# Designing a minibinder against a BolA family protein

The surface to be covered lies on a BolA family transcriptional regulator from Coxiellaceae. It comprises one face of a helix, an exposed β-strand beside it, and nearby loops. An 88-residue minibinder meets it mainly with its own third strand and first helix.

Target sequence: MLSFQKNRVMQIRKRLTEVFHPEKLIVLDESSHHINHVNEKKGHFSISITAEVFKNKDLVDCHRMVYDALHDLIKTDIHALSIRVKAS

Starting binder sequence: QNLGSSVRVSFYDENGNLLRGFELEPEGMLSIEPDAGIPEMFDWLSEIQKKFPNISLTDAFLEHPEAVKKVAEELKIPYARLVIEKLN

The two are predicted to dock like this:
């Protein structure tokens, strides 16, 4: 929430809100909390999302739904996602 | 509470280059390094979940690594070496 460099968090939040209408949504940029590789692979985000749309879906399907919603954002600036999904 | 462990799964090509990887956590958190075969990975995980419906995905990978690898081969997921590591 600090700089324009962190607007990726806002983009993720906006997309997940539009697609899932979640009751709870936490998106964190955890890139600074992970080992910085010598190479260019950065951009680790964690997501905790609770929504009704996840009712009666198994864990893998729920994760698939979240990844599908973020697919284009993943291609550009996200190197890893950690996702926790709950049904309302 | 140490009922389960995280598992890191890594696919390598014939030259030892990492093709893709992800981590499974016992509480349903899934961390995936993006790109390259994401739909295939979810199909793979779904088939494993169906094959071992009474245990977590993490336990399926740790307790039945050969069955898990066989499912990947049946789905024609490309790799030369698949490594499954228990993390603690």
């Amino acid at each position: 929430m600090l700089s324009f460099q962190k607007n990726r968090v806002m983009q993720i939040r906006k997309r997940l809100t539009e697609v899932f209408h979640p009751e709870k949504l936490i998106v964190l940029d955890e890139s600074s909390h992970h080992i910085n590789h010598v190479n260019e692979k950065k951009g680790h985000f964690s997501i905790s999302i609770t929504a009704e749309v996840f009712k009666n879906k198994d864990l893998v399907d729920c994760h698939r739904m979240v990844y599908d919603a973020l697919h284009d954002l993943i291609k550009t600036d996200i190197h890893a996602l950690s996702i926790r999904v709950k049904a309302s | 509470q140490n009922l389960g462990s995280s598992v890191r799964v890594s696919f390598y090509d014939e030259n030892g280059n990492l093709l893709r990887g992800f981590e499974l956590e016992p509480e349903g958190m899934l961390s995936i390094e993006p790109d390259a075969g994401i739909p295939e990975m979810f199909d793979w995980l779904s088939e494993i979940q169906k094959k071992f419906p009474n245990i977590s995905l993490t336990d399926a990978f740790l307790e039945h690594p050969e069955a898990v690898k066989k499912v990947a081969e049946e789905l024609k997921i490309p790799y030369a070496r698949l490594v499954i590591e228990k993390l603690n």

The target helix presents Leu59, Val60, His63, Arg64 and Tyr67, with Asp58 just before it, and the strand runs from Ala80 to Arg84. All structures and binding outcomes here come from a prediction model, not from measurement. Mutations are always in the binder, and each design is compared with the baseline, the best sequence so far.

## p.Pro34Phe/p.Asp43Tyr

Binder Pro34, in a loop, rests against target Ile74, Ile78, His79 and Ala80. Asp43, on the binder's first helix, forms a salt bridge with target Arg64.

Predicted binding is greatly reduced, and the model cannot place the binder reliably. A bulky ring may not fit the proline's niche, and tyrosine cannot replace the charge pair, but either mutation could be responsible.

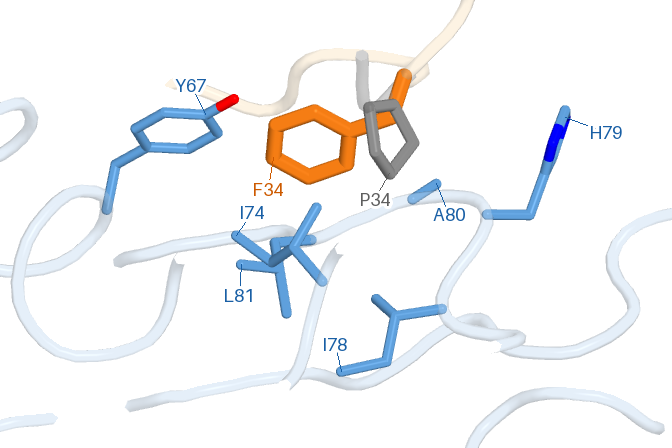
The p.Pro34Phe site near target Ile74, Ile78, His79 and Ala80, with the old side chain gray, the new one orange and target residues blue. Each close-up shows one of several predicted models, with close polar atoms joined by dashes; the text goes by what most predictions agree on, which may be fewer bonds.

## p.Pro34Ala/p.Phe42Leu

Pro34 now shrinks. The other mutation replaces Phe42, a binder helix residue lying across target Val60, His63, Arg64 and Tyr67.

Predicted binding is essentially unchanged, so the baseline stays. Ala34 touches Ile78 and gains a backbone hydrogen bond with His79. Leu42 no longer reaches Tyr67, which binder Pro39 now contacts. Smaller nonpolar residues seem tolerable here, perhaps because gains offset losses.

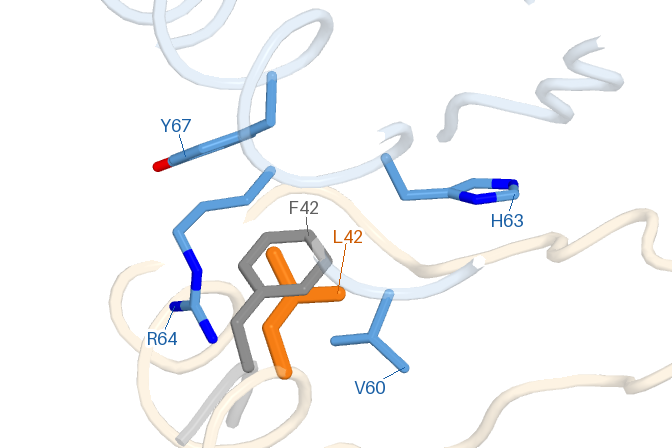
The p.Phe42Leu site with target Val60, His63, Arg64 and Tyr67.

## p.Ile32Lys/p.Leu45Phe

Ile32, on the binder's third strand, leans on target Tyr67 and hydrogen-bonds through its backbone to Tyr67 and Leu81. Leu45, on the helix, touches target Val60.

The design underperforms in silico and is dropped. Phe45 still meets Val60, but Lys32 makes no lasting contact, and interactions shift along the strand. A charge at this nonpolar spot plausibly disturbs the strand pairing.

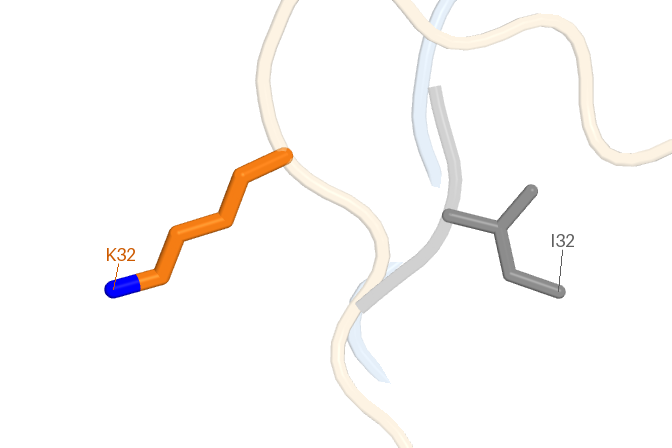
The p.Ile32Lys site, with the old binder laid onto the new pose and no target residue near enough to draw.

## p.Ile32Met/p.Gln49Leu

Ile32, beside target Tyr67, now becomes methionine. Gln49, on the binder helix, hydrogen-bonds to target Asp58 and lies against Asp58 and Val60.

This pair is expected to enhance affinity and becomes the baseline. Met32 keeps the Tyr67 packing and the backbone bond with Leu81. Leu49 still covers Asp58 and Val60. Hydrogen bonds from positions 28, 32 and 49 disappear, so better nonpolar fit is a likely explanation, though neither mutation is tested alone.

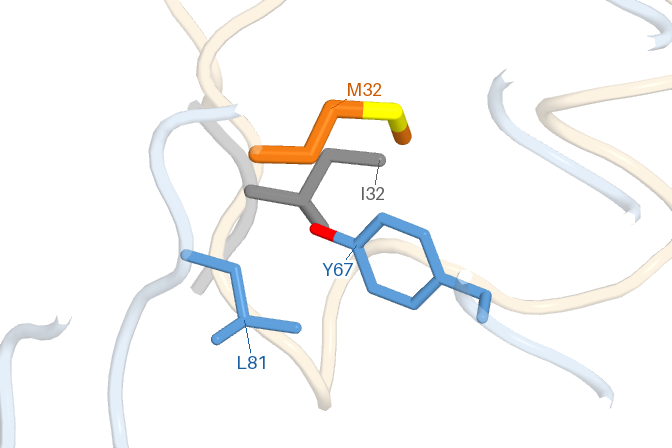
The p.Ile32Met site with target Tyr67 and Leu81.

## p.Glu27Asp/p.Met29Lys

Binder Glu27, in a loop, pairs with target Arg84 in the starting model but has no stable partner in this baseline. Met29, on the third strand, lies against target Ile83 and Arg84.

Predicted binding is improved, and both mutations are carried forward. Asp27 forms a salt bridge with Arg84, and so does binder Glu25. Lys29 rests against Arg84 despite their like charges. The acidic neighbors may more than compensate for that repulsion.

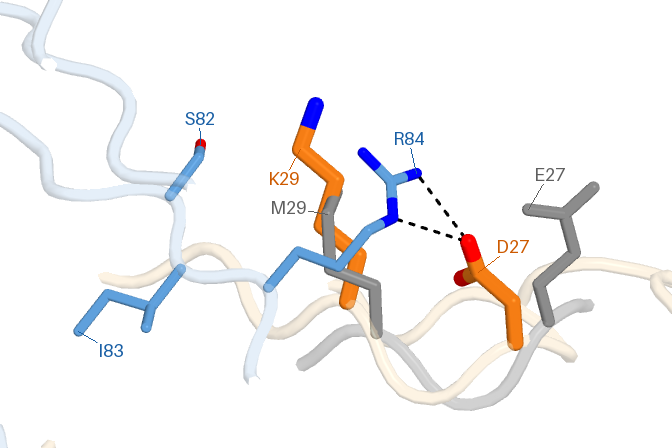
The p.Glu27Asp/p.Met29Lys sites with target Ser82, Ile83 and Arg84.

## p.Leu49Met/p.Leu57Met

Binder Leu49 covers target Asp58 and Val60, while Leu57, on the second helix, only grazes target Leu59 and Val60.

The pair is predicted to be harmless but brings no gain, and it is not kept. Met49 makes the same contacts as leucine, and Met57 merely brushes Val60. These similarly sized nonpolar residues appear interchangeable here.

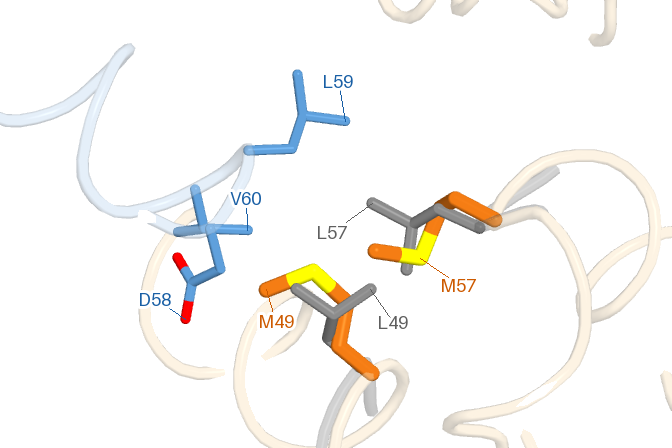
The p.Leu49Met/p.Leu57Met sites with target Asp58, Leu59 and Val60.

## p.Glu33Asp/p.Leu57Phe

Binder Glu33, in the loop after the third strand, has marginal contact with target Tyr67, His79 and Ala80. Leu57 is similarly peripheral, near target Leu59 and Val60.

The design scores level with the baseline, which is retained. Asp33 only skims His79, whereas Phe57 now sits firmly against Leu59 and Val60. Added contact at the rim need not improve predicted affinity.

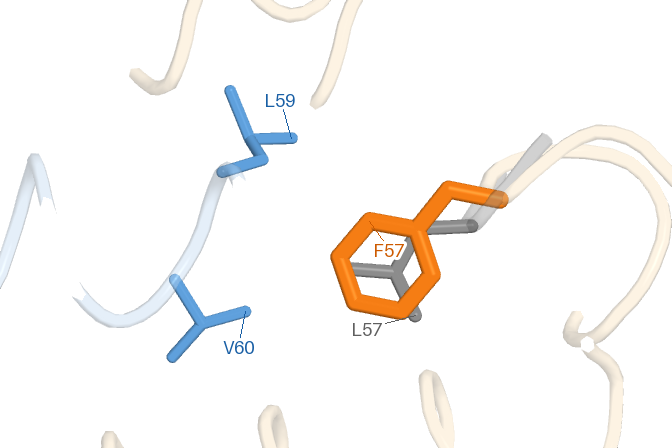
The p.Leu57Phe site with target Leu59 and Val60.

## p.Lys29Asn/p.Phe42Glu

Binder Lys29 lies alongside target Arg84, and Phe42 spans the target helix from Val60 to Tyr67.

The design scores far below the baseline, with no dependable model of the complex. Glutamate might seem a good partner for target Arg64, but burying a charge in place of a phenyl ring is probably costly. Asn29 may contribute too.

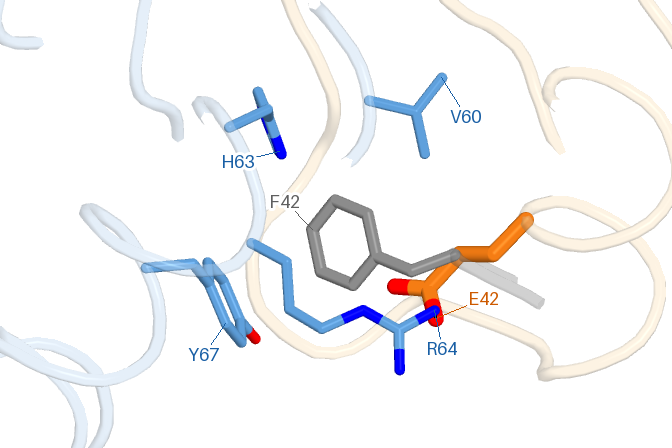
The p.Phe42Glu site with target Val60, His63, Arg64 and Tyr67.

## p.Gly37Ser/p.Leu49Phe

Gly37, early in the binder's first helix, hardly reaches target Tyr67. Leu49 sits over target Asp58 and Val60.

Predicted affinity stays about the same, and neither mutation is adopted. Ser37 has no persistent target contact, and Phe49 keeps the leucine's partners. Position 49 seems to have room for a single ring.

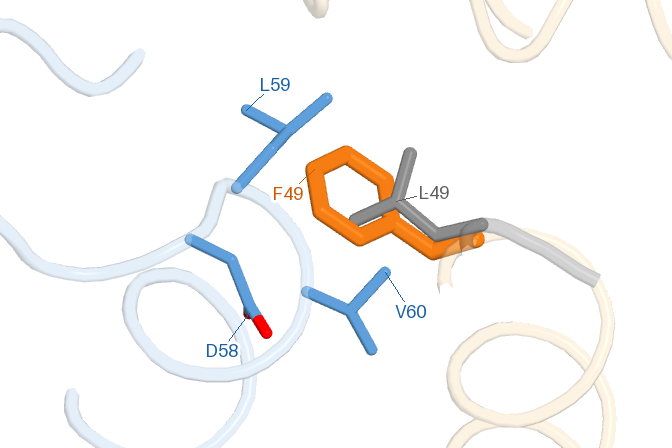
The p.Leu49Phe site with target Asp58, Leu59 and Val60.

## p.Leu30Met/p.Phe42Tyr

Binder Leu30 touches target His63 and pairs its backbone with target Ile83. Phe42, against the target helix, gains a hydroxyl group.

These mutations are expected to reduce affinity and are discarded. Both new residues keep the old contacts, and binder Pro34 gains a backbone hydrogen bond to Tyr67, but Met32 loses its packing on that ring. The hydroxyl may unsettle this area.

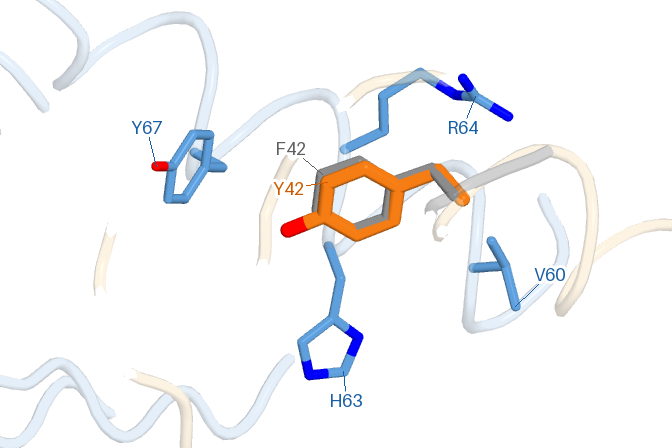
The p.Phe42Tyr site with target Val60, His63, Arg64 and Tyr67.

## p.Lys29Met/p.Leu45Glu

Binder Lys29, next to target Arg84, reverts to methionine. Leu45, which rests on target Val60, becomes acidic.

The combination is predicted to be very harmful, and no convincing bound arrangement emerges. Because Met29 is compatible with the earlier modelled complexes, suspicion falls on Glu45, which would press a charge against a nonpolar valine.

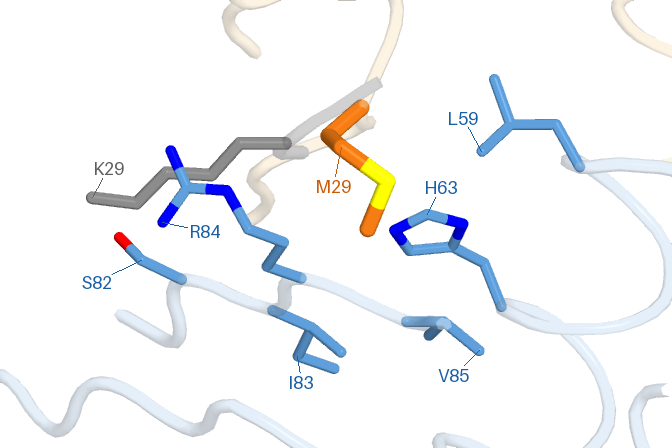
The p.Lys29Met site, with the variant laid onto the earlier design's pose, near target His63, Ser82, Ile83 and Arg84.

## p.Glu33Tyr/p.Phe42Tyr

Tyrosine again replaces Phe42 on the target helix. This time it accompanies a mutation of binder Glu33, which only skirts target Tyr67, His79 and Ala80.

Predicted binding is reduced, and the baseline stands. Tyr33 gains contact with Ala80 and Tyr42 keeps the phenylalanine's partners, but Met32 again parts from Tyr67. The same loss in both Tyr42 designs implicates the hydroxyl, without proving it responsible.

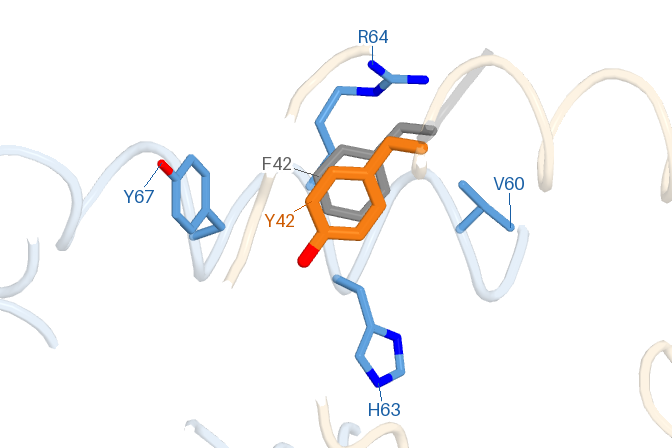
The p.Phe42Tyr site in this design, with target Val60, His63, Arg64 and Tyr67.

## p.Met32Leu/p.Leu49Trp

Binder Met32 lies against target Tyr67 and pairs its backbone with Leu81. Leu49 contacts target Asp58 and Val60.

This design scores below the baseline and is set aside. Leu32 preserves the methionine's contacts and Trp49 additionally reaches Leu59, but binder Ser46 loses its hydrogen bond to target Arg64. Tryptophan may nudge the helix, or branched leucine may fit Tyr67 less well.

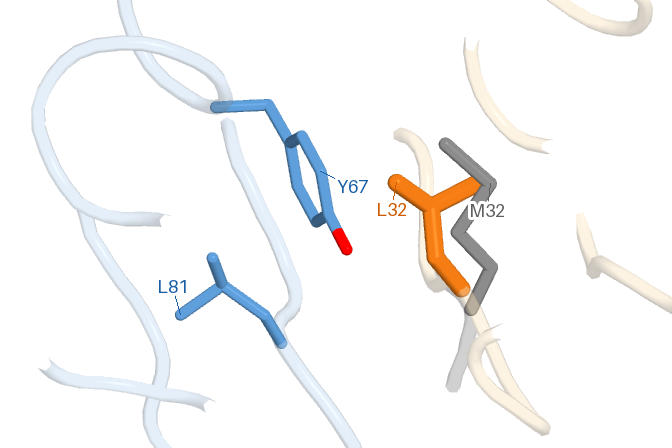
The p.Met32Leu site with target Tyr67 and Leu81.

## p.Glu25Asp/p.Asp27Glu

Binder Glu25, on the second strand, and Asp27, in the following loop, both form salt bridges with target Arg84. Here they trade side chains.

The exchange underperforms in silico and is not kept. Both salt bridges persist, so the contacts do not explain the result. Side-chain length or local backbone preferences may matter.

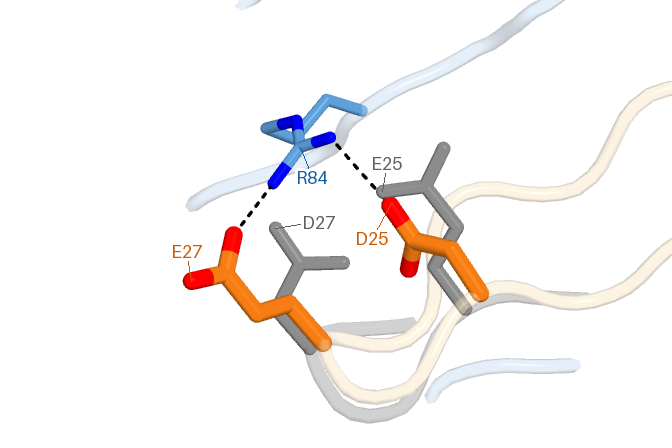
The p.Glu25Asp/p.Asp27Glu sites with target Arg84.

## p.Glu25Asp/p.Phe42Gln

Binder Glu25, a partner of target Arg84, is shortened again. Phe42, over target Val60, His63, Arg64 and Tyr67, becomes polar but uncharged.

Predicted binding is sharply reduced, and the binder's position becomes uncertain. Asp25 still allows a salt bridge in the previous design, making Gln42 the likelier cause. As with glutamate, a polar side chain seems a poor substitute for the ring.

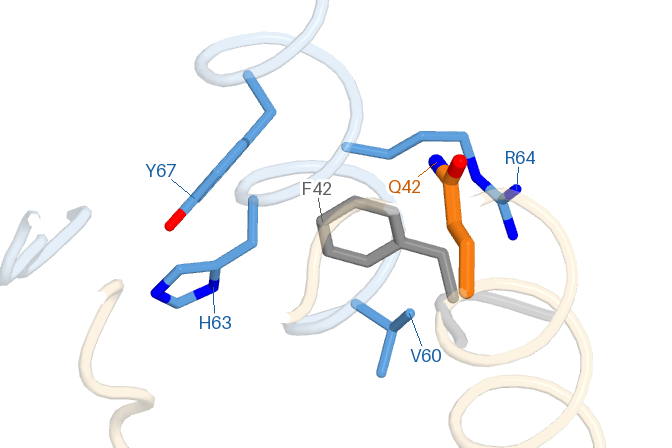
The p.Phe42Gln site, with the variant laid onto the earlier design's pose, near target Val60, His63, Arg64 and Tyr67.

## p.Trp44Phe/p.Val71Ile

Trp44 is on the binder's first helix and Val71 on its third. Neither is in steady contact with the target.

The design outperforms the baseline in silico and replaces it. The new residues also stay off the target, yet binder Glu33, Pro34 and Ile38 gain packing against target His79, Leu81 and Tyr67, respectively. Repacking within the binder may seat this region better, although the two contributions cannot be separated.

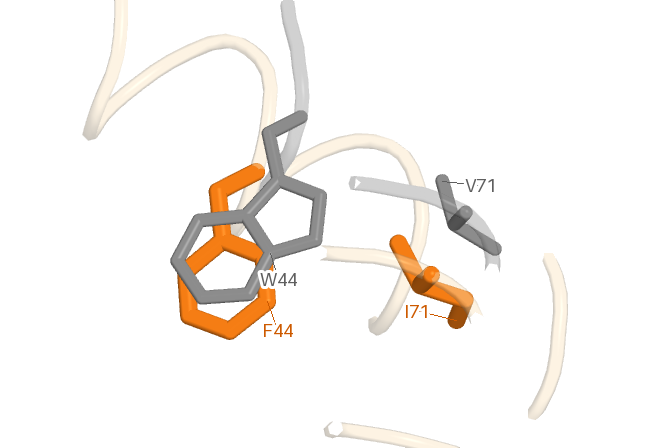
The p.Trp44Phe/p.Val71Ile sites, with no target residue near enough to draw.

## The resulting binder

The best design carries p.Glu27Asp/p.Met29Lys/p.Ile32Met/p.Trp44Phe/p.Gln49Leu/p.Val71Ile. Its interface is modelled with confidence, and it scores far above the starting binder.

Final binder sequence: QNLGSSVRVSFYDENGNLLRGFELEPDGKLSMEPDAGIPEMFDFLSEILKKFPNISLTDAFLEHPEAVKKIAEELKIPYARLVIEKLN

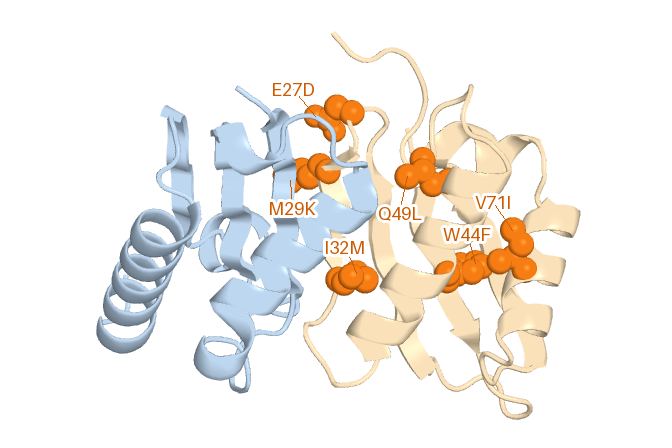
The whole final complex, with the target pale blue, the binder pale orange and side chains that differ from the start shown as orange spheres.

## What this target wants from a binder

The predictions favor a binder strand paired with the target's, with binder Leu30 and Met32 bonding to the backbone of target Ile83 and Leu81, and Ser31 to Ser82. Position 32 suits a nonpolar side chain against target Tyr67, with methionine in the best designs. Position 34 suits a compact one, such as proline or alanine.

Against the target helix, they favor phenylalanine or leucine at binder position 42, leucine at 45, and leucine, methionine or phenylalanine at 49. Polar partners surround this patch: binder Asp43 and Ser46 for target Arg64, and Glu25 and Asp27, in that arrangement, for target Arg84.

They argue against charges at binder positions 32, 42 and 45, glutamine or tyrosine at 42, a large ring at 34, tryptophan at 49 and loss of the acid at 43. Every mutation is tested in a pair, so each warning is an inference. Finally, extra contact at the rim brings no predicted gain here, whereas mutations away from the interface can.